The binder covers a largely helical surface of its target, a DUF7124 domain-containing protein from unclassified Halobacteriales, where aromatic, leucine and proline side chains lie among charged residues and neighbouring loops.

Target sequence: MSVVHDSETGEMALAFSLTAVKRLANPAAAFEDARTWSRHVGIVGDDVAAIEAFVDRHGLQQDFEQGDRDRWLALAELAEASSAPRKVHVGAGPERRPFAEQAGWEYLIVDDAAAKAGWELTPPDEPADSRDRRDTGMPADEEGPLERLRRLFGG

The starting design, a three-helix minibinder of 64 residues: SRRERRRRERALEMIRRYLRQYAPDVDAEEVIEEIRREVEERGLTVKDLIDIFSFIVDLVEARQ

Backbone model:
């Protein structure tokens, strides 16, 4: 017979993107609910100041200290440091899935997460997190770095 | 700094794992070595490496 602590079955690390959490009709209620089955709940993203402002505005408890880290590197560092049995990143759209997965996180879009958890979504008043372009800002001249990389893919 | 270097190495490892999982016919180590060369020659940042990761994802998905 195995002994299972209830905290182990409910210990998820749950990280929303800012764009995803803005889709929730009541972020504070969602955070309160999530804490009944998650040991860590918070927001990570590209604009830490905007995250802090959102957290303050809605009175949320932010469990993550991202600092000056890139979003994906912060998630990767947390995945290595945390013993939480599951690590789930909730984003606004499907295009971020590979980044979350390689950082060591399962990925859900907020529509699916909200459906599973019973959280109400608000009609969008800003676009979902869009990666209309995955182009880099690096030059693409005849022998630029991106062209050299493209050749390695056997194009 | 050592912290910056560690973060760059972590970004490269994410790219390597992605390639091994989603493009196993591509020589991931050749890709990583090309990126390392660019880091040294151009002083690429972690943000640049994440942008390169995005470019690589686009390349792999375009082969579908």
């Amino acid at each position: 017979m195995s002994v299972v602590h209830d905290s182990e079955t409910g210990e998820m690390a749950l990280a929303f993107s800012l764009t995803a959490v803005k889709r929730l009709a009541n972020p504070a209620a969602a955070f309160e609910d999530a804490r009944t089955w998650s040991r860590h709940v918070g927001i990570v993203g590209d604009d830490v100041a905007a995250i802090e402002a959102f957290v303050d505005r809605h009175g949320l408890q932010q469990d993550f200290e991202q600092g000056d880290r890139d979003r994906w590197l912060a998630l990767a560092e947390l995945a290595e440091a945390s013993s939480a049995p599951r690590k789930v990143h909730v984003g606004a759209g499907p295009e971020r899935r590979p980044f979350a997965e390689q950082a060591g996180w399962e990925y859900l879009i907020v529509d699916d997460a909200a459906a599973k958890a019973g959280w109400e979504l608000t009609p969008p008043d800003e676009p979902a997190d869009s990666r209309d372009r995955r182009d880099t800002g690096m030059p693409a001249d005849e022998e630029g770095p991106l062209e050299r990389l493209r050749r390695l893919f056997g194009g | 700094s050592r912290r910056e270097r560690r973060r760059r190495e972590r970004a490269l490892e994410m790219i390597r794992r992605y390639l091994r999982q989603y493009a196993p016919d591509v020589d991931a180590e050749e890709v990583i070595e090309e990126i390392r060369r660019e880091v040294e020659e151009r002083g690429l940042t972690v943000k640049d490496l994440i942008d390169i990761f995005s470019f690589i994802v686009d390349l792999v998905e375009a082969r579908q």

Every structure and outcome here comes from computation, not from measurement. All mutations are in the binder, and residues belong to the binder unless marked as the target's. Each design is made from the best design so far, initially the starting one, and its mutations are carried forward only where stated.

Design 1 makes Val57→His and Val60→Ser in helix 3, where the valines rest on target Pro98 and Phe153, respectively. What does the pair do to predicted binding?

Result: It greatly weakens predicted binding. His57 lies against target Phe99 instead, and Ser60 hardly reaches target Phe153. Trading nonpolar side chains for polar ones probably costs hydrophobic packing, though neither mutation is tested alone.

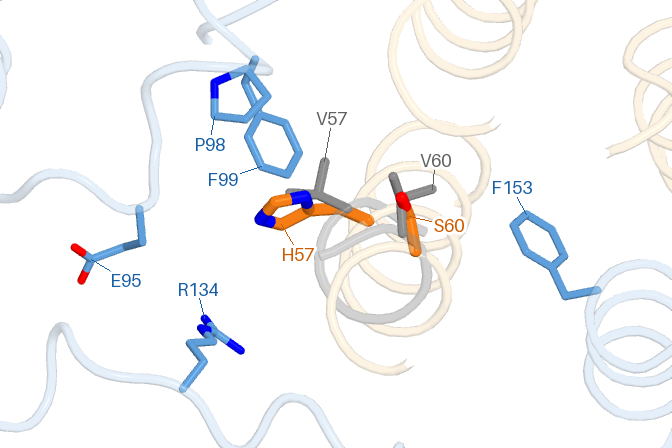
Val57→His and Val60→Ser are shown with target Pro98, Phe99 and Phe153, with old side chains gray, new ones orange and target residues blue. Here and below, any dashes link polar atoms that lie close in one sampled model; the discussion ignores those that don't recur across predictions.

Design 2 changes Leu44, a loop residue that grazes target Met138. Will the target be bound less tightly in the model after Leu44→Phe?

Result: No, about equally tightly, by prediction. Phe44 settles against target Pro145, but the larger side chain brings no evident advantage.

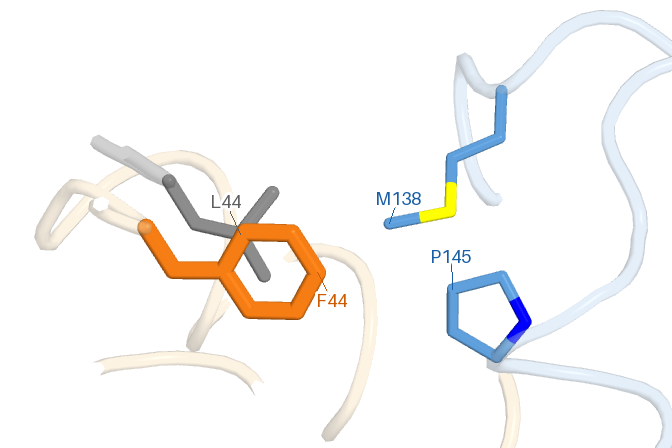
Leu44→Phe is shown with target Met138 and Pro145.

Design 3 lengthens Asp58 in helix 3, which forms a salt bridge with target Arg134. Is the Asp58→Glu variant predicted to bind more tightly than the best design so far?

Result: No, it is predicted to bind about as tightly. Glu58 finds no lasting partner, which suggests that this bridge contributes little.

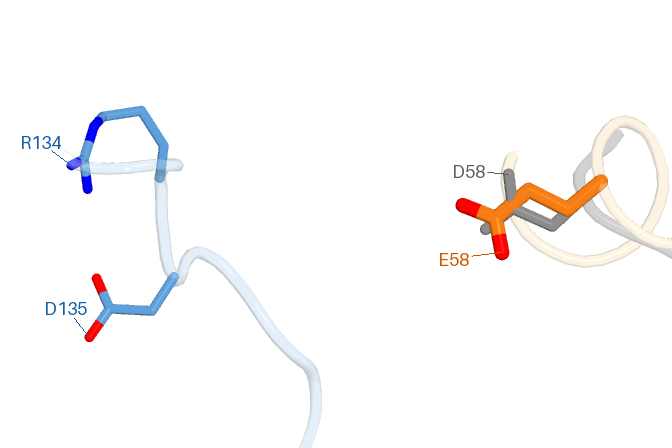
Asp58→Glu appears with target Arg134 and Asp135.

Design 4 combines Glu30→Met in helix 2 with Ile56→Trp in helix 3. The original residues lean on target Leu152 and Phe153, respectively. True or false: this variant is predicted to bind less tightly than the best design so far.

Result: True, modelled binding is far weaker. The binder shifts, neither new residue holds a steady contact, and Leu19, Val26 and Val31 lose their packing on those same target residues. Tryptophan may be too bulky here, although the methionine could share the blame.

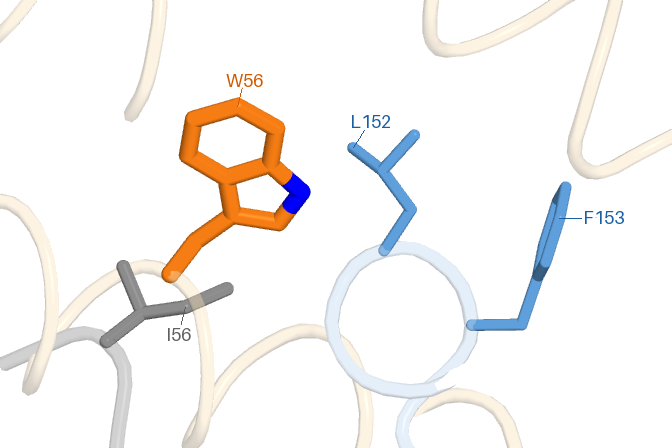
Ile56→Trp is drawn with target Leu152 and Phe153.

Design 5 makes Ala11→Leu and Arg17→Gln in helix 1. Ala11 just brushes target Leu73, while Arg17 hydrogen-bonds to the backbone of target Gln102. Would you expect these mutations to help the binder engage the target?

Result: No, they are expected to hinder engagement severely. Leu11 gains packing against target Leu73, but Gln17 scarcely meets target Gln102. The lost hydrogen bond is a plausible cause, though this design does not isolate it.

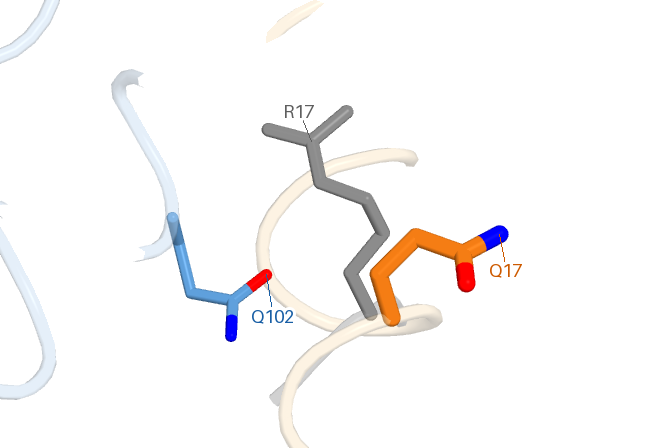
Arg17→Gln is shown with target Gln102.

Design 6 pairs Tyr18→Pro with Glu38→Arg. Tyr18 in helix 1 lies against target Pro98 and Gln102. Glu38 in helix 2 touches target Pro145 and forms a salt bridge with target Arg148. What do these mutations do to modelled binding?

Result: They weaken it sharply in the prediction. The binder cannot be placed reliably, so its new contacts are unknown. Proline may disrupt helix 1, and arginine may repel target Arg148.

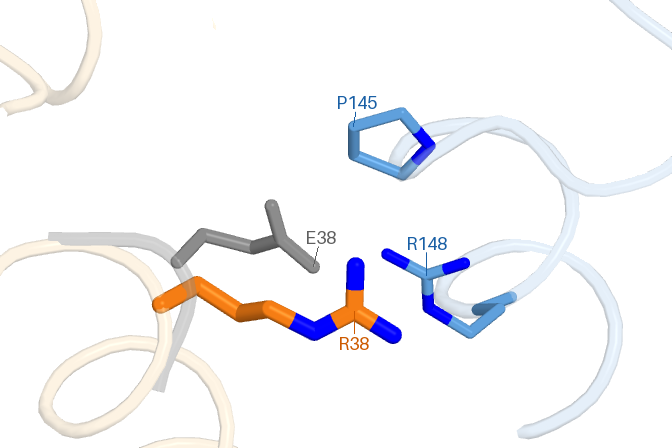
Glu38→Arg, laid onto the earlier design's pose, appears with target Pro145 and Arg148.

Design 7 alters helix 3, where Ile52 contacts target Met138 and Ser54 contacts target Phe99. Will the target be bound less tightly in the model after Ile52→Thr and Ser54→Asp?

Result: Yes, less tightly, by prediction. Thr52 leaves target Met138 and only skims target Leu149. Asp54 stays on target Phe99 and adds a salt bridge to target Arg96. That bridge may not repay the lost nonpolar packing or the cost of partly burying a charge.

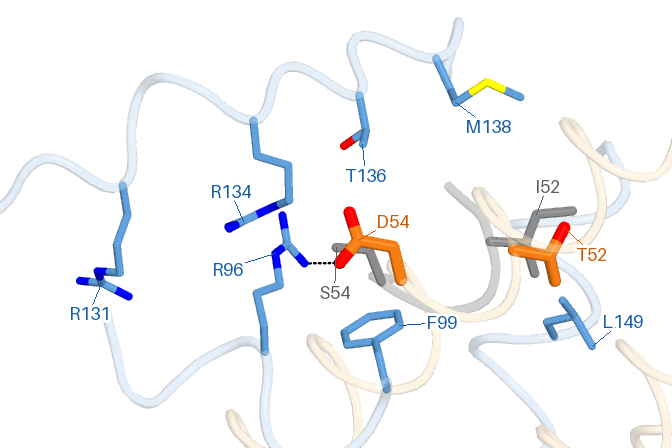
Ile52→Thr and Ser54→Asp appear with target Arg96, Phe99, Met138 and Leu149.

Design 8 makes Glu38→Arg alone, replacing the acid that touches target Pro145 and pairs with target Arg148. Is this variant predicted to bind more tightly than the best design so far?

Result: No, predicted binding is weaker. Arg38 still meets target Pro145, but now places a positive charge beside target Arg148, probably turning attraction into repulsion. The loss is smaller than in design 6, suggesting that Pro18 does additional harm there.

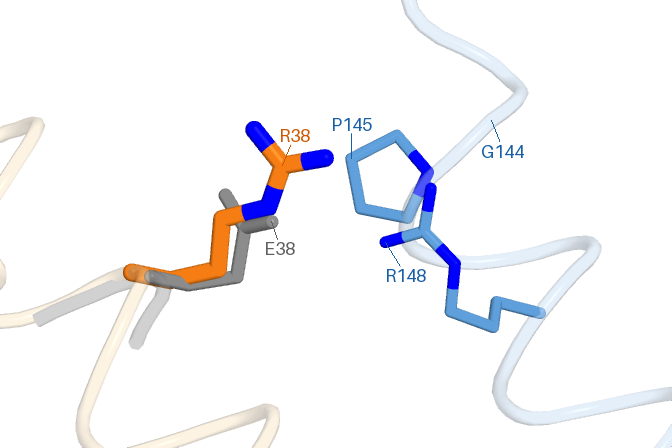
Glu38→Arg is drawn with target Gly144, Pro145 and Arg148.

Design 9 makes Arg17→Lys, preserving the charge of the residue that hydrogen-bonds to the backbone of target Gln102. True or false: this variant is predicted to bind less tightly than the best design so far.

Result: True, it is predicted to bind far less tightly. Lys17, like Gln17 earlier, makes only glancing contact with target Gln102. Arginine's reach and hydrogen-bonding geometry therefore seem to matter more than its charge.

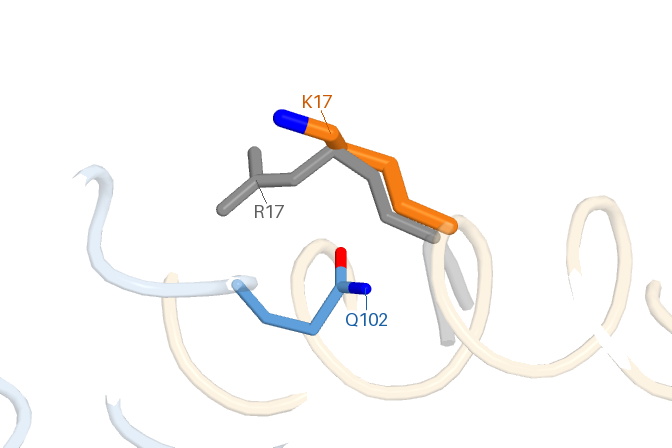
Arg17→Lys is shown with target Gln102.

Design 10 reverses a charge in helix 1. Arg7 forms salt bridges with target Asp68 and Glu77, rests on target Leu73 and sits near target Arg69. Would you expect Arg7→Glu to help the binder engage the target?

Result: Yes, it is predicted to help, and this becomes the best design so far, with Glu7 carried forward. Glu7 keeps the contact with target Leu73 but neither bridge, while Arg3 now pairs with target Asp68. That replacement, together with relief of repulsion from target Arg69, may outweigh the losses.

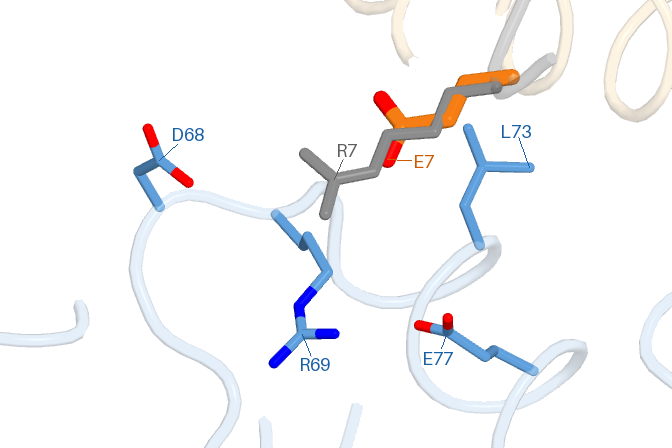
Arg7→Glu appears with target Asp68, Arg69, Leu73 and Glu77.

Design 11 trims Ile56, which sits against target Phe153. What does Ile56→Val do to predicted binding?

Result: Nothing notable; predicted binding holds steady. Val56 hardly reaches target Phe153, while neighbouring Phe55 picks up target Leu149. Other nonpolar residues around the target's ring probably make the smaller side chain tolerable.

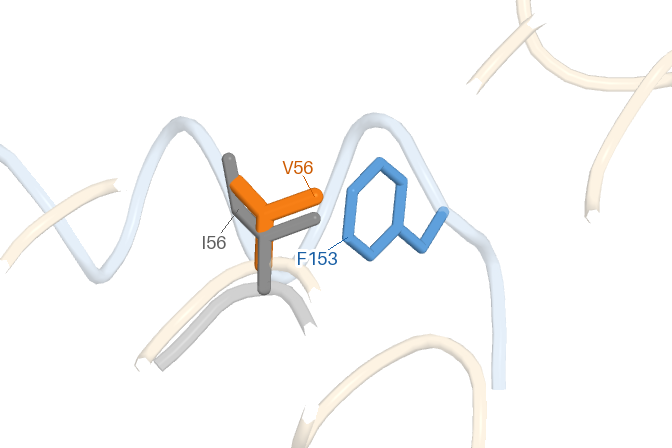
Ile56→Val is drawn with target Phe153.

Design 12 replaces Arg42, a helix 2 residue lying against target Pro145. Will the target be bound less tightly in the model after Arg42→Leu?

Result: No, computed binding is about equal. Leu42 keeps that contact, and Glu41 gains a salt bridge with target Arg148. The charge at position 42 appears dispensable.

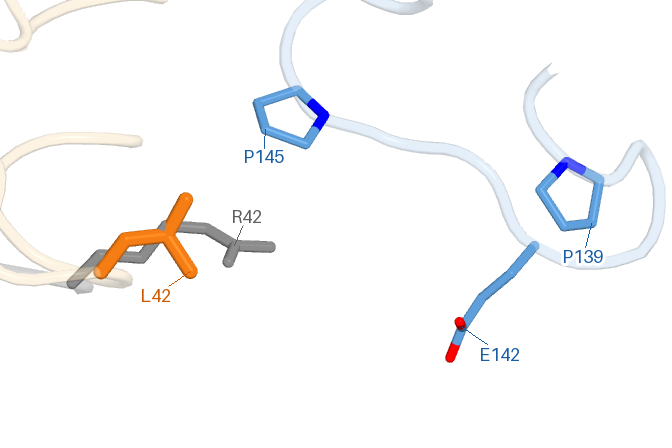
Arg42→Leu is shown with target Pro139, Glu142 and Pro145.

Design 13 makes Glu38→Met and Ser54→Gly. Glu38 touches target Pro145 and bridges to target Arg148, and Ser54 meets target Phe99. Is this variant predicted to bind more tightly than the best design so far?

Result: Yes, predicted binding is tighter, and both mutations are carried forward. Met38 nestles against target Pro145 and Leu149. Gly54 makes little contact itself, but Ile50 now reaches target Phe99, and Phe55 reaches target Leu149. Broader hydrophobic packing may more than replace the salt bridge, though the credit cannot be assigned to either mutation.

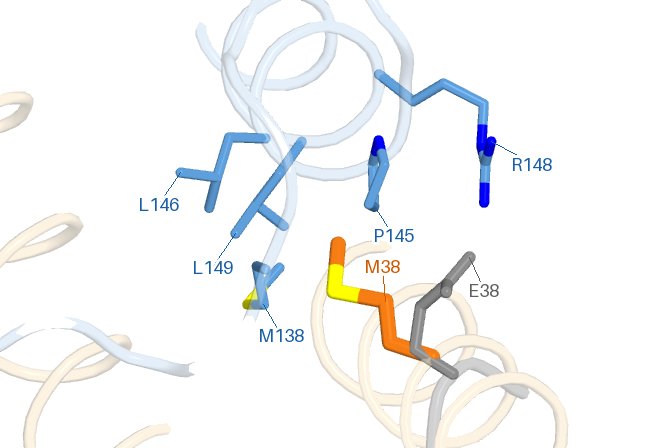
Glu38→Met appears with target Pro145, Arg148 and Leu149.

Design 14 combines Met14→Phe and Arg17→Leu in helix 1. Met14 contacts target Gln102 and Ala103, and Arg17 bonds to the backbone of target Gln102. True or false: this variant is predicted to bind less tightly than the best design so far.

Result: False; modelled binding is roughly equal. Phe14 keeps the methionine's contacts and adds target Trp72, Leu73 and Ala76. Leu17 only grazes target Gln102, and Gln21 and Tyr22 lose their hydrogen bonds to the target. Since the other designs lacking Arg17 fare badly, the ring's extra packing may be offsetting a loss.

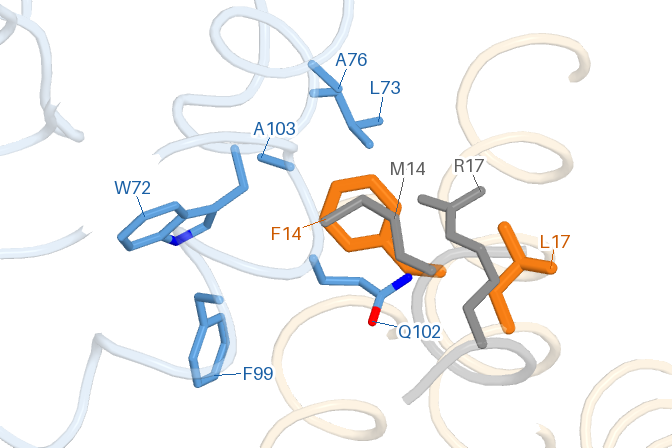
Met14→Phe and Arg17→Leu appear with target Trp72, Leu73, Ala76, Gln102 and Ala103.

Design 15 shortens Ile52, which by now only brushes target Leu149. Would you expect Ile52→Val to help the binder engage the target?

Result: No, predicted engagement seems unaffected. Val52 lightly touches target Met138 and Leu149, so one marginal nonpolar contact apparently substitutes for another.

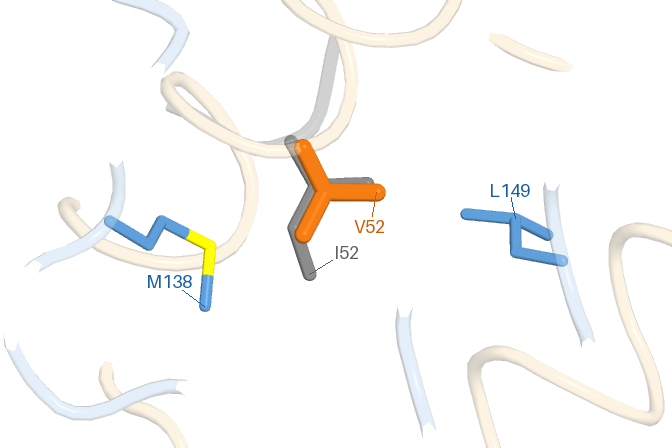
Ile52→Val is drawn with target Met138 and Leu149.

Design 16 makes Tyr18→Arg and Leu44→Ile. Tyr18 covers target Pro98 and Gln102, while Leu44 skims target Met138 from its loop. What do these mutations do to predicted binding?

Result: They greatly weaken predicted binding. Arg18 retains the tyrosine's partners, Ile44 has no stable contact, and Met14, Tyr22 and Val31 lose contacts as others form elsewhere. These changes do not readily explain so large a drop. An aromatic ring may suit target Pro98 better than a charge does, but the mutations are not separated.

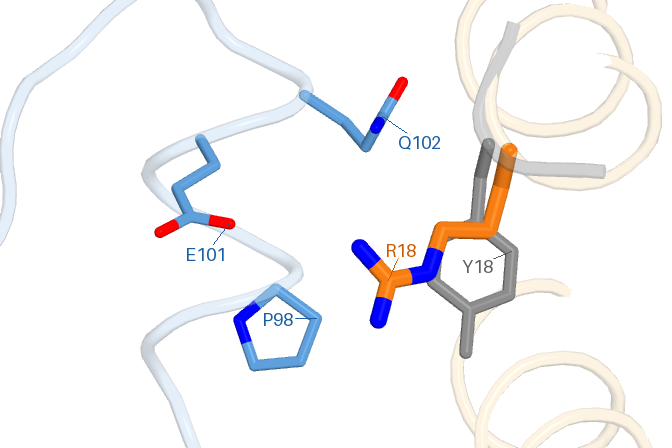
Tyr18→Arg is shown with target Pro98, Glu101 and Gln102.

Design 17 changes Ala11, in slight contact with target Leu73, and Met38, seated on target Pro145 and Leu149. Will the target be bound less tightly in the model after Ala11→Glu and Met38→His?

Result: Yes, far less tightly, by prediction. No dependable arrangement of the complex emerges, so contacts cannot explain the result. Both mutations put polar groups beside nonpolar target residues, and either could be responsible.

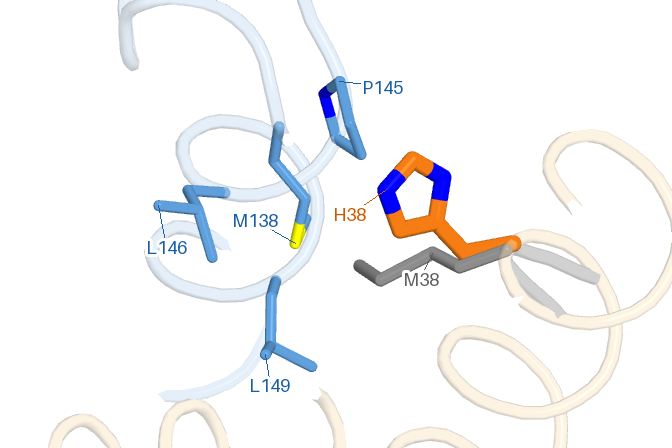
Met38→His, laid onto the earlier design's pose, appears with target Pro145, Leu146 and Leu149.

Design 18 pairs Arg10→Ile in helix 1 with Val46→Pro in helix 3. Both original residues contact target Leu73, and Arg10 also bridges to target Glu80. Is this variant predicted to bind more tightly than the best design so far?

Result: Yes, modelled binding is tighter, and both mutations are kept. Ile10 stays against target Leu73, which Pro46 only grazes. Arg6 takes over the bridge to target Glu80 and Phe53 gains target Pro98, although Tyr22 loses its hydrogen bond. Isoleucine may suit the nonpolar patch, and proline may suit the beginning of helix 3, but their separate effects are unknown.

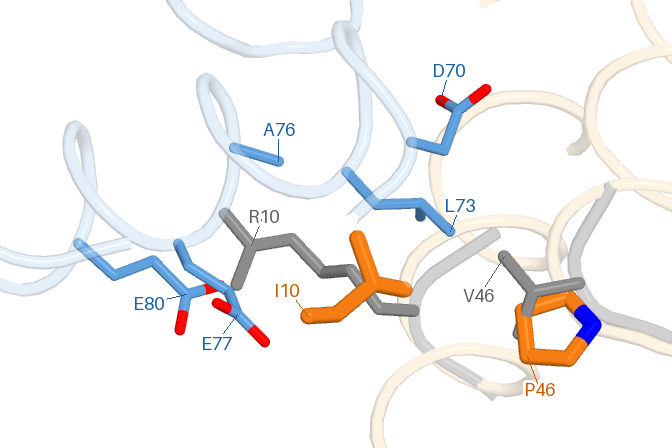
Arg10→Ile and Val46→Pro appear with target Leu73, Ala76, Glu77 and Glu80.

The overall best is design 18, which carries Arg7→Glu, Arg10→Ile, Glu38→Met, Val46→Pro and Ser54→Gly. It is predicted to bind far better than the starting design, and its interface is modelled with confidence.

Final sequence: SRRERREREIALEMIRRYLRQYAPDVDAEEVIEEIRRMVEERGLTPKDLIDIFGFIVDLVEARQ

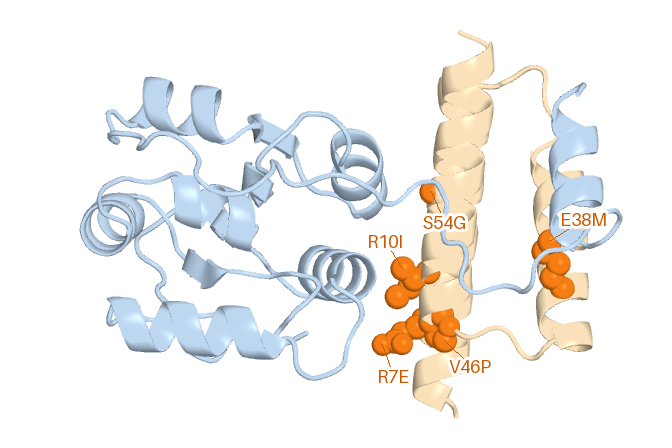
The final complex shows the target in pale blue and the binder in pale orange, with side chains that differ from the start as orange spheres.

The predictions favor nonpolar coverage of the target helix bearing Pro145, Leu149 and Phe153, supplied by binder Leu19, Val26, Val31, Ile35, Met38, Phe55, Ile56, Leu59 and Val60. Around target Pro98, Phe99 and Gln102, they favor a binder with aromatic Tyr18 and Phe53, nonpolar Ile50 and Val57, and a small, uncharged residue at 54. Position 17 does best to keep arginine for its hydrogen bond to the target backbone, since its loss is tolerated only when Leu17 comes with Phe14. Near target Leu73, the favored arrangement has binder Glu7 and Ile10 in contact, Pro46 nearby, and Arg3 and Arg6 pairing with the target's acids.

The predictions are largely indifferent to conservative mutations at binder positions 52, 56 and 58, and to Leu42 or Phe44. They argue directly against lysine at 17 and arginine at 38. Less certainly, because the evidence comes from paired mutations, they favor avoiding proline or arginine at 18, tryptophan at 56, larger residues at 11, and polar replacements for the nonpolar side chains at 38, 52, 57 and 60.